# Mutating a nanobody against a DUF3284 protein

The target is a DUF3284 domain-containing protein from Loigolactobacillus.

Target sequence: MRVEQLLNVPAAFLYHQIIDVELFEIYAHTGQQLTVAQLEGFTYQKQLADDTQAQVTITKNIRNRSYHYQTVTDTNRYEVKYDMLPLEKHKSKIVYEEKIFARAWGQRLLDFISDTFLGGLKRHNFKKMFLQIEKSY

Starting nanobody, numbered sequentially along the chain: DVQLVESGGGLVQAGGSLRLSCAASGFTYSSNSMYWGRQAPGKGREWVSGILLLLGETAYASSVKGRFTISRDNAKNTLYLQMNNLKPEDTALYYCARRDYDEDSPPYWGQGTQVTVSS

Structure prediction before any mutation:
């Protein structure tokens, strides 16, 4: 899934809102209060909504521009990418990408089923969330 | 000055309830998250609950899920922890925490409020 959205806020503001959420998630699952500089390469365990165990790794963290992570389960690897593009002083674009990769030969069928699992995160819900974030500016 | 002031602690019998409050002031930028933590005598600090202030999303340690509820009052800039069905194991110093938007700063912690649950 790929979603692009124009927002009337600086790219730095979007980045900081995403980082705050991600630091919250890390604290909730590990009890660790990281700094932003400690994020890239950090790896932790979490339990997904369906009780599946997953390993999360922060794969990219570029101040005010990019935050990427992957989630690895026994069957799949999920990539999430947030990229913030400054357009004007108080206008930016957020680009959200979500991809699913099978880890084993037989996992192609599970990829079709897993699309239903991730398909619950609709484009509309993503855009609605970032409009709420824009309103907090 | 950044300040976090906890209140509402006290002595309560097992099965009882308490509501903790955390007043926050002096933050230069609002972060989107706040937390409750606790430290029992002779033990390490553990997280209890957290909330994303903008999104309203909450998280709980497994030991308190279903018994504790985190909430906030936007008008008073105050965080709450409603604690029900208290157990002796819940005896601890309870403190709140909040991160400022300074990317390299650790979170700020309050001094805490004591909760003591008698058996």
């Amino acid at each position: 899934m790929r979603v692009e959205q124009l927002l009337n806020v600086p790219a730095a503001f979007l980045y900081h809102q995403i980082i705050d959420v991600e630091l919250f998630e890390i604290y909730a699952h590990t009890g660790q209060q990281l700094t932003v500089a400690q994020l890239e390469g950090f790896t932790y365990q979490k339990q997904l909504a369906d009780d599946t165990q997953a390993q999360v790794t922060i794969t990219k963290n570029i101040r005010n521009r990019s935050y990427h992570y992957q989630t690895v389960t026994d069957t799949n690897r999920y990539e999430v990418k947030y990229d913030m593009l400054p357009l004007e002083k108080h206008k930016s674009k957020i680009v959200y990408e979500e991809k699913i990769f099978a880890r084993a030969w037989g996992q192609r069928l599970l990829d079709f089923i897993s699309d239903t699992f991730l398909g619950g995160l609709k484009r509309h819900n993503f855009k609605k969330m970032f409009l709420q974030i824009e309103k907090s500016y | 000055d950044v300040q976090l002031v906890e209140s509402g602690g006290g002595l309560v019998q097992a099965g009882g309830s308490l509501r903790l409050s955390c007043a926050a002031s002096g933050f230069t930028y609002s972060s989107n998250s706040m937390y409750w933590g606790r430290q029992a005598p002779g033990k390490g600090r553990e997280w209890v609950s957290g909330i994303l202030l903008l999104l309203g999303e909450t998280a709980y340690a497994s030991s308190v899920k279903g018994r504790f509820t985190i909430s906030r009052d936007n008008a008073k800039n105050t965080l709450y922890l409603q604690m029900n069905n208290l157990k002796p194991e819940d005896t601890a110093l309870y403190y709140c925490a909040r991160r400022d938007y300074d990317e390299d700063s650790p979170p700020y912690w309050g001094q805490g409020t004591q909760v003591t649950v008698s058996s």

All structures and binding outcomes here are computed rather than measured.

1. What do Y29F and R99Y do to the starting nanobody? In CDR1, Tyr29 has no steady contact, while CDR3's Arg99 touches target Leu23 and hydrogen-bonds to Gln33 and the Leu34 backbone. Predicted affinity falls. The variant has no reliable bound model, so the cause is unclear.

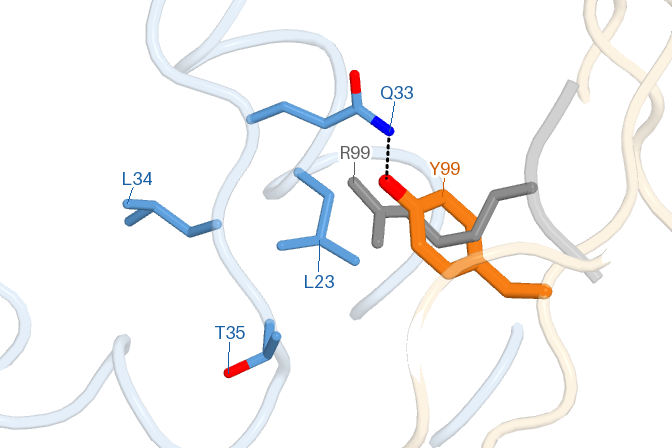
R99Y near target Leu23, Gln33, Leu34 and Thr35, with the old side chain gray, the new one orange and target residues blue. Dashes in these pictures mark polar contacts in a single prediction; the discussion ignores those that don't recur across predictions.

2. How does CDR2 respond to I51P and L52N? Ile51 only grazes target Phe24, while Leu52 rests against Val21 and Phe24. Predicted affinity falls, with no dependable binding geometry. Asparagine may suit this greasy patch poorly, or proline may distort the backbone.

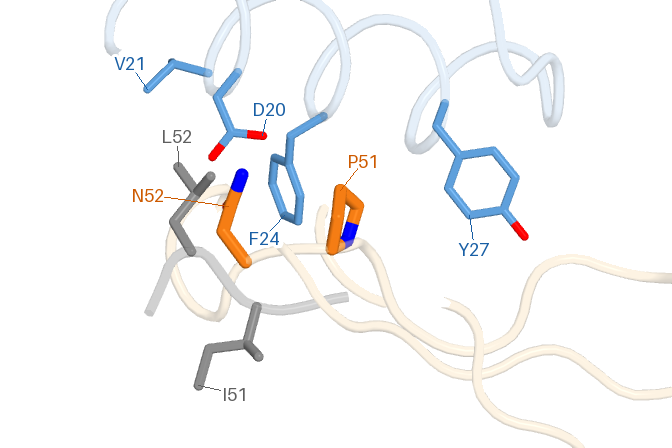
I51P and L52N, overlaid on the parent's pose, near target Asp20, Val21, Phe24 and Tyr27.

3. Does moving a side-chain branch with L54I matter? Leu54 in CDR2 lies against target Ile133. Predicted affinity holds about level, and the parent stays. Isoleucine also reaches target Gln132 and Ser136, and framework Trp109 meets target Gln33, but the extra contacts bring no evident benefit.

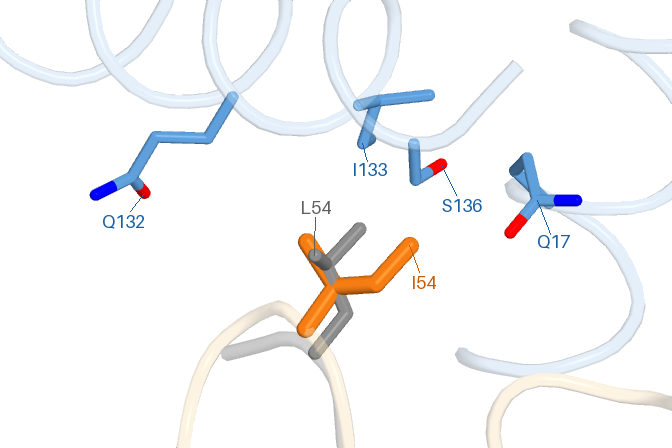
L54I near target Gln17, Gln132, Ile133 and Ser136.

4. What about Y35F with D104E? CDR1's Tyr35 sits against target Phe24 and Tyr27, and CDR3's Asp104 skims target Ala37 and Arg63. Predicted affinity falls sharply. The variant cannot be placed with confidence, so either the missing hydroxyl or the longer acid could be responsible.

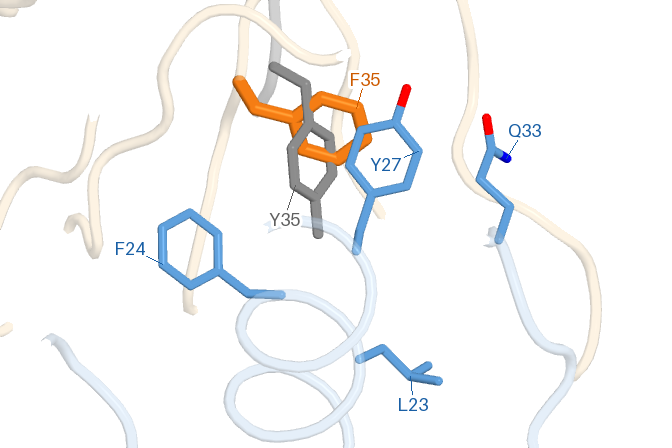
Y35F near target Leu23, Phe24, Tyr27 and Gln33.

5. What happens with P107L in CDR3? Pro107 only brushes target Gln33. Predicted affinity rises, and this variant becomes the parent. Leucine settles against that glutamine, perhaps because it reaches farther than proline's ring, although binder Glu103 loses contact with target Val36.

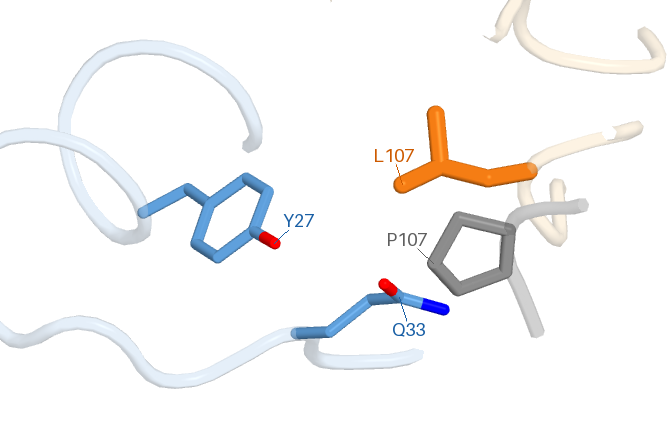
P107L near target Tyr27 and Gln33.

6. How do S33I, Y35M and E57M fare together? In CDR1, Ser33 hydrogen-bonds to target Asp20 and touches Phe24, and Tyr35 meets target Phe24 and Tyr27. CDR2's Glu57 lies near the like-charged target Glu25. The result is a large fall in predicted affinity, with no trustworthy pose. Losing serine's hydroxyl or tyrosine's ring may outweigh any relief of charge repulsion.

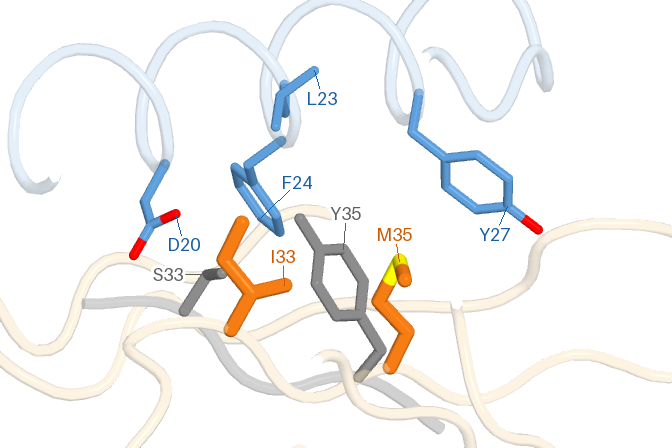
S33I and Y35M near target Asp20, Leu23, Phe24 and Tyr27.

7. What if L54I is paired with S105G? Binder Leu54 touches target Ile133, and CDR3's Ser105 grazes target Val36. Predicted affinity rises, and both mutations carry forward. Ile54 adds target Gln132 and Ser136, with a backbone hydrogen bond to Gln132. Gly105 has no steady contact, but its flexibility may help binder Asp104, which now rests on target Val36. Since L54I alone was neutral in an earlier parent, the gain may come from glycine or the combination.

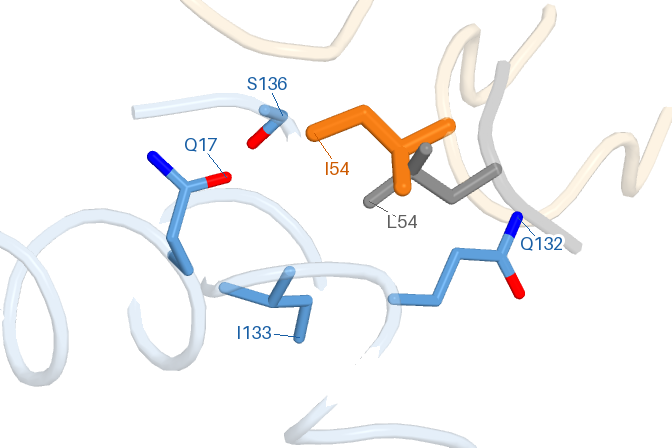
L54I near target Gln17, Gln132, Ile133 and Ser136.

8. Where do I54M, R99F and L107F lead? Binder Ile54 contacts target Gln132, Ile133 and Ser136; Arg99 meets target Leu23 and Leu34; and Leu107 spans target Tyr27 and Gln33. Predicted affinity falls steeply. The nanobody shifts, with Met54 keeping only Ile133 and Phe107 only Gln33. Phe99 touches target Leu23 and Val36 but loses the Leu34 hydrogen bond. The new rings may be awkward to accommodate.

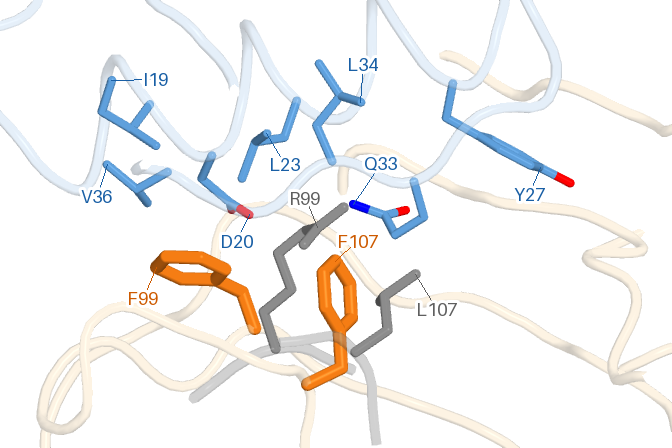
R99F and L107F near target Leu23, Tyr27, Gln33, Leu34 and Val36.

9. What comes of Y35E, L52F and D104L? Binder Tyr35 and Leu52 cover target Val21, Phe24 and Tyr27, while Asp104 hydrogen-bonds along target Thr35, Val36 and Ala37. Predicted affinity falls a long way, and no convincing complex emerges. Plausible costs include a charge on the aromatic patch and the loss of aspartate's side-chain hydrogen bonds.

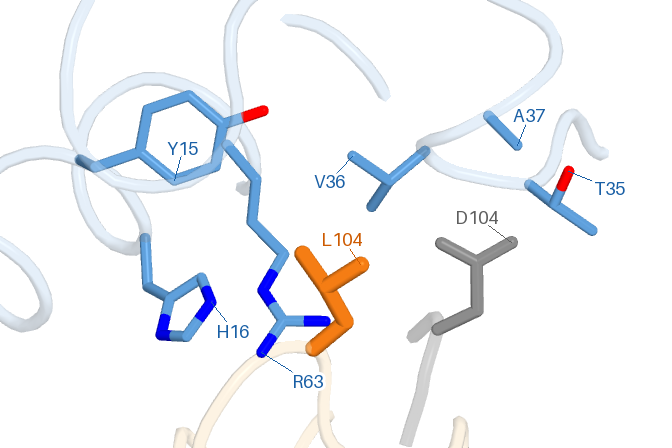
D104L near target Thr35, Val36, Ala37 and Arg63.

10. How about L52T, R99F and Y101F? Binder Leu52 touches target Val21 and Phe24, and Arg99 meets target Leu23 and Leu34. CDR3's Tyr101 lies across target His16, Ile19, Asp20, Leu23 and Val36, hydrogen-bonding to Asp20. Together they lower predicted affinity. Thr52 loses Val21, and the phenylalanines keep the packing but lose the hydrogen bonds. Any of these losses could contribute.

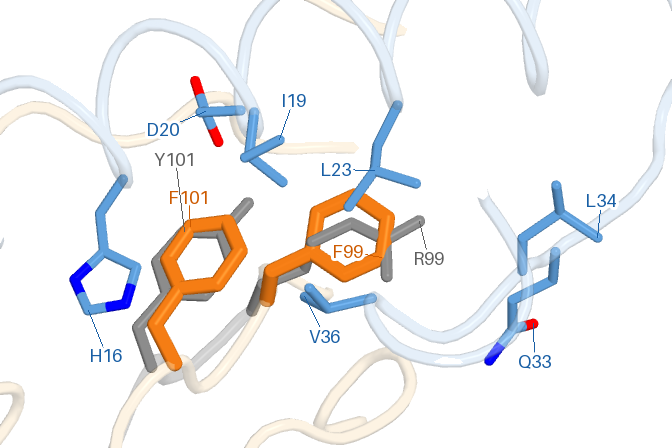
Y101F and R99F near target His16, Ile19, Asp20, Leu23 and Leu34.

11. What does S33R do on its own? Binder Ser33 hydrogen-bonds to target Asp20 through both backbone and side chain. Predicted affinity falls heavily. Arginine forms a salt bridge with Asp20, but the pose moves and binder Arg99 loses target Leu23 and Leu34. The site probably lacks room for so long a side chain.

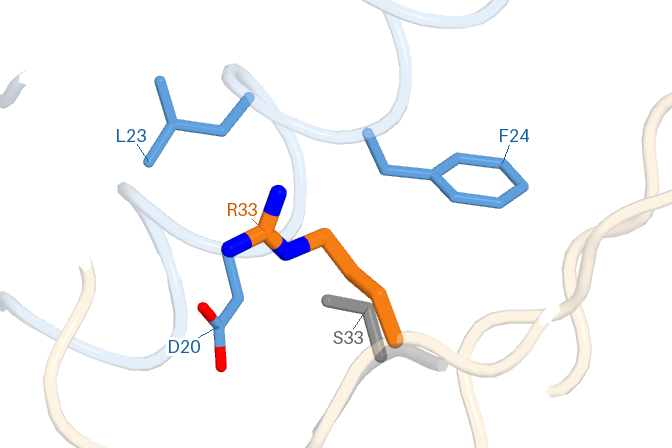
S33R near target Asp20, Leu23 and Phe24.

12. And R99Y by itself? Binder Arg99 leans on target Leu23 and hydrogen-bonds to the Leu34 backbone. Predicted affinity falls. Tyrosine preserves both interactions, so they do not explain the result. The lost positive charge may matter, as may binder Asp104 no longer nestling against target Val36.

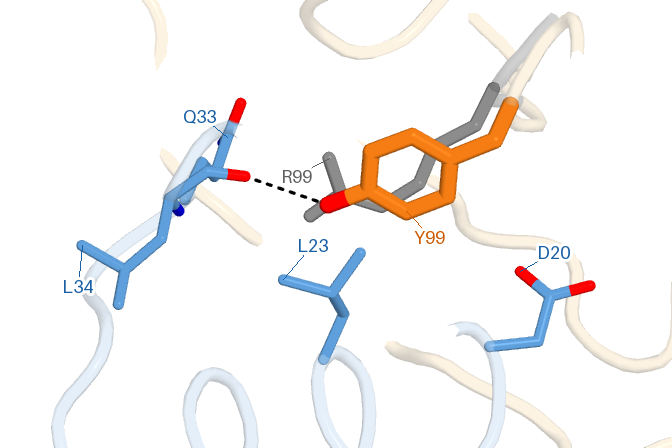
R99Y near target Asp20, Leu23, Gln33 and Leu34.

13. What follows from S31T, Y101F and P106S? CDR1's Ser31 skims target Asp20, CDR3's Pro106 skims target Thr35, and Tyr101 hydrogen-bonds to Asp20 amid its broad contacts. Predicted affinity rises, making this the parent. Thr31 and Ser106 make only glancing contact, while Phe101 retains target His16, Ile19, Asp20 and Val36. Binder Arg99 trades its Leu34 bond for a salt bridge with Asp20. Removing the hydroxyl may free that acid, though no mutation is tested alone.

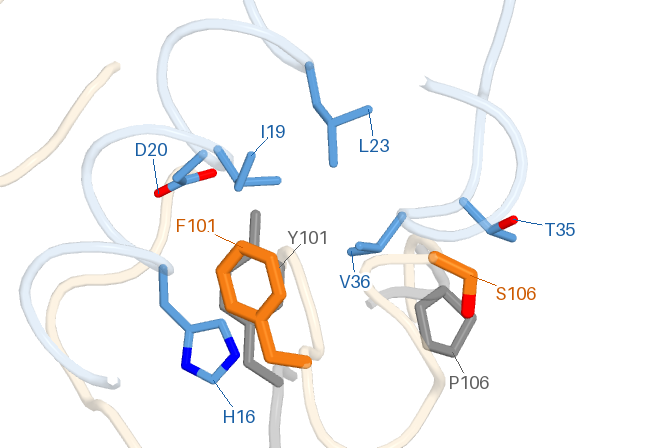
Y101F and P106S near target His16, Ile19, Asp20, Thr35 and Val36.

14. Does F101N change the picture? The binder's Phe101 ring contacts target His16, Ile19, Asp20 and Val36. There is a fall in predicted affinity. Asparagine keeps only His16, suggesting that this site rewards a broad hydrophobic surface.

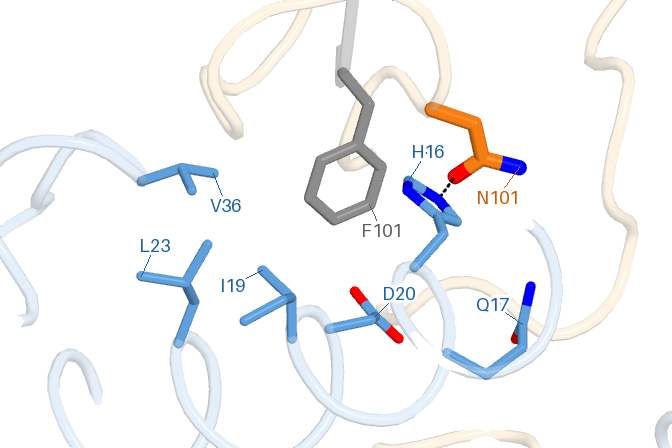
F101N near target His16, Ile19, Asp20 and Val36.

15. What does the extra methyl of S33T bring? Binder Ser33 hydrogen-bonds to target Asp20. Predicted affinity falls. Threonine keeps that bonding and presses against target Asp20 and Phe24, but binder Ile54 loses target Gln17, Ser136 and its bond to Gln132. Added bulk may disturb the CDR2 fit, even though CDR1 gains hydrogen bonds.

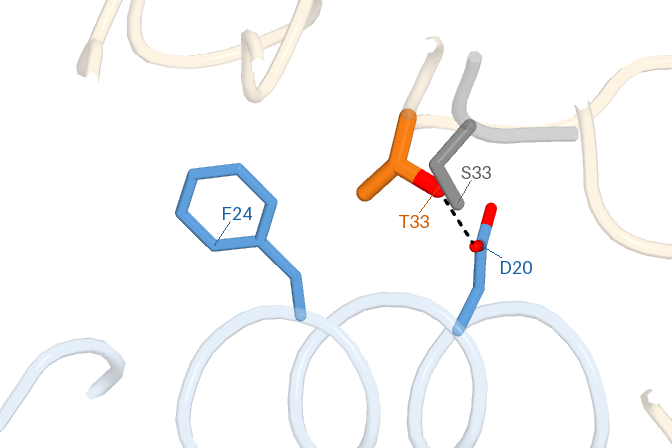
S33T near target Asp20 and Phe24.

16. How do Y35I and L52M compare with the parent? Binder Tyr35 touches target Phe24 and Tyr27, and Leu52 touches target Val21 and Phe24. With this pair, predicted affinity falls. Ile35 keeps both partners, but Met52 loses Phe24, and binder Ile54 leaves target Gln132. Shape seems to matter here as well as hydrophobicity.

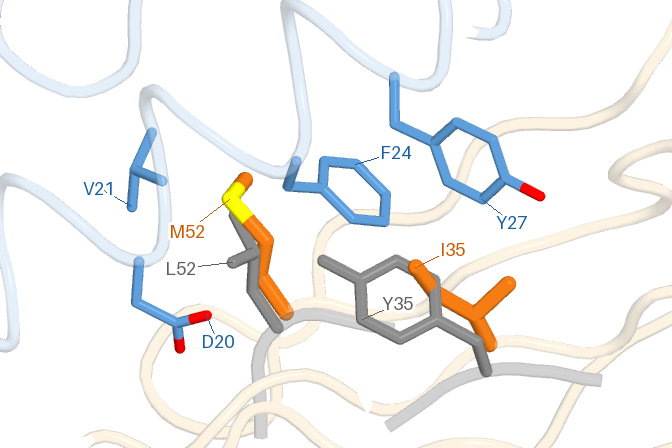
Y35I and L52M near target Val21, Phe24 and Tyr27.

17. What is the effect of L52Y, L55M and D104T? In CDR2, Leu52 meets target Val21 and Phe24, and Leu55 meets target Met129. Binder Asp104 holds target Thr35 through Ala37 and forms a salt bridge with Arg63. Predicted affinity falls sharply. In a shifted pose, Tyr52 adds target Asp20 and Met55 keeps Met129, but Thr104 merely grazes Arg63. Losing that loop anchor is a plausible cause, as is crowding by tyrosine.

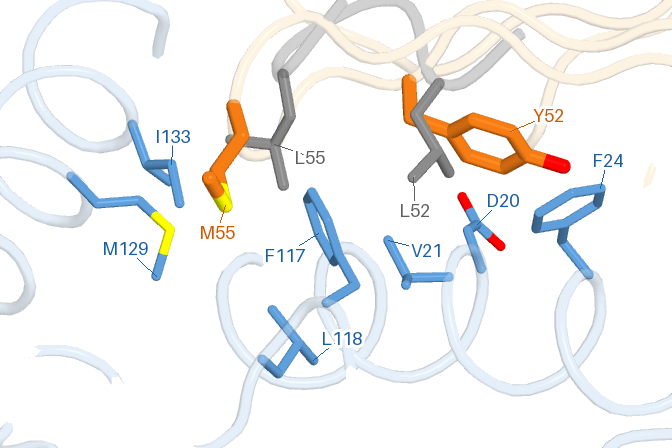
L52Y and L55M near target Asp20, Val21, Phe24 and Met129.

The best design is variant 13, which carries S31T, L54I, Y101F, S105G, P106S and P107L. Its predicted affinity is far above the starting nanobody's, and its interface is modelled with confidence.

Final sequence: DVQLVESGGGLVQAGGSLRLSCAASGFTYSTNSMYWGRQAPGKGREWVSGILLILGETAYASSVKGRFTISRDNAKNTLYLQMNNLKPEDTALYYCARRDFDEDGSLYWGQGTQVTVSS

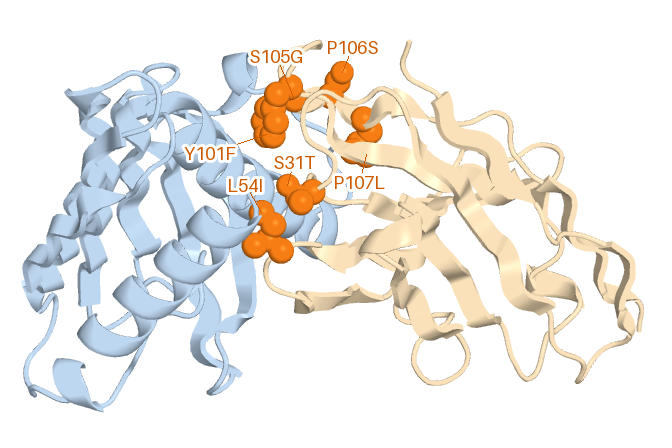
The final complex, with the target pale blue, the binder pale orange and side chains that differ from the start as orange spheres.

The predictions favor a binder that covers the target's helical patch of Val21, Phe24 and Tyr27 with well-fitted aromatic and aliphatic side chains, here Tyr35, Trp47 and Leu52. More hydrophobic residues extend the interface: Phe101 against target His16, Ile19 and Val36, Ile54 and Leu55 against the helix bearing target Met129 and Ile133, and Leu107 against target Tyr27 and Gln33.

They also favor specific polar partners. Target Asp20 is best served by a small Ser33 and a positive Arg99 on the binder, while binder Asp104 engages the target's Val36 and Ala37 backbone and Arg63. The changes to avoid on the binder are enlarging Ser33, making Arg99 aromatic and trading the Phe101 ring for a small polar group. Every variant that replaces Tyr35, Leu52 or Asp104 also lowers predicted affinity, though always alongside other mutations.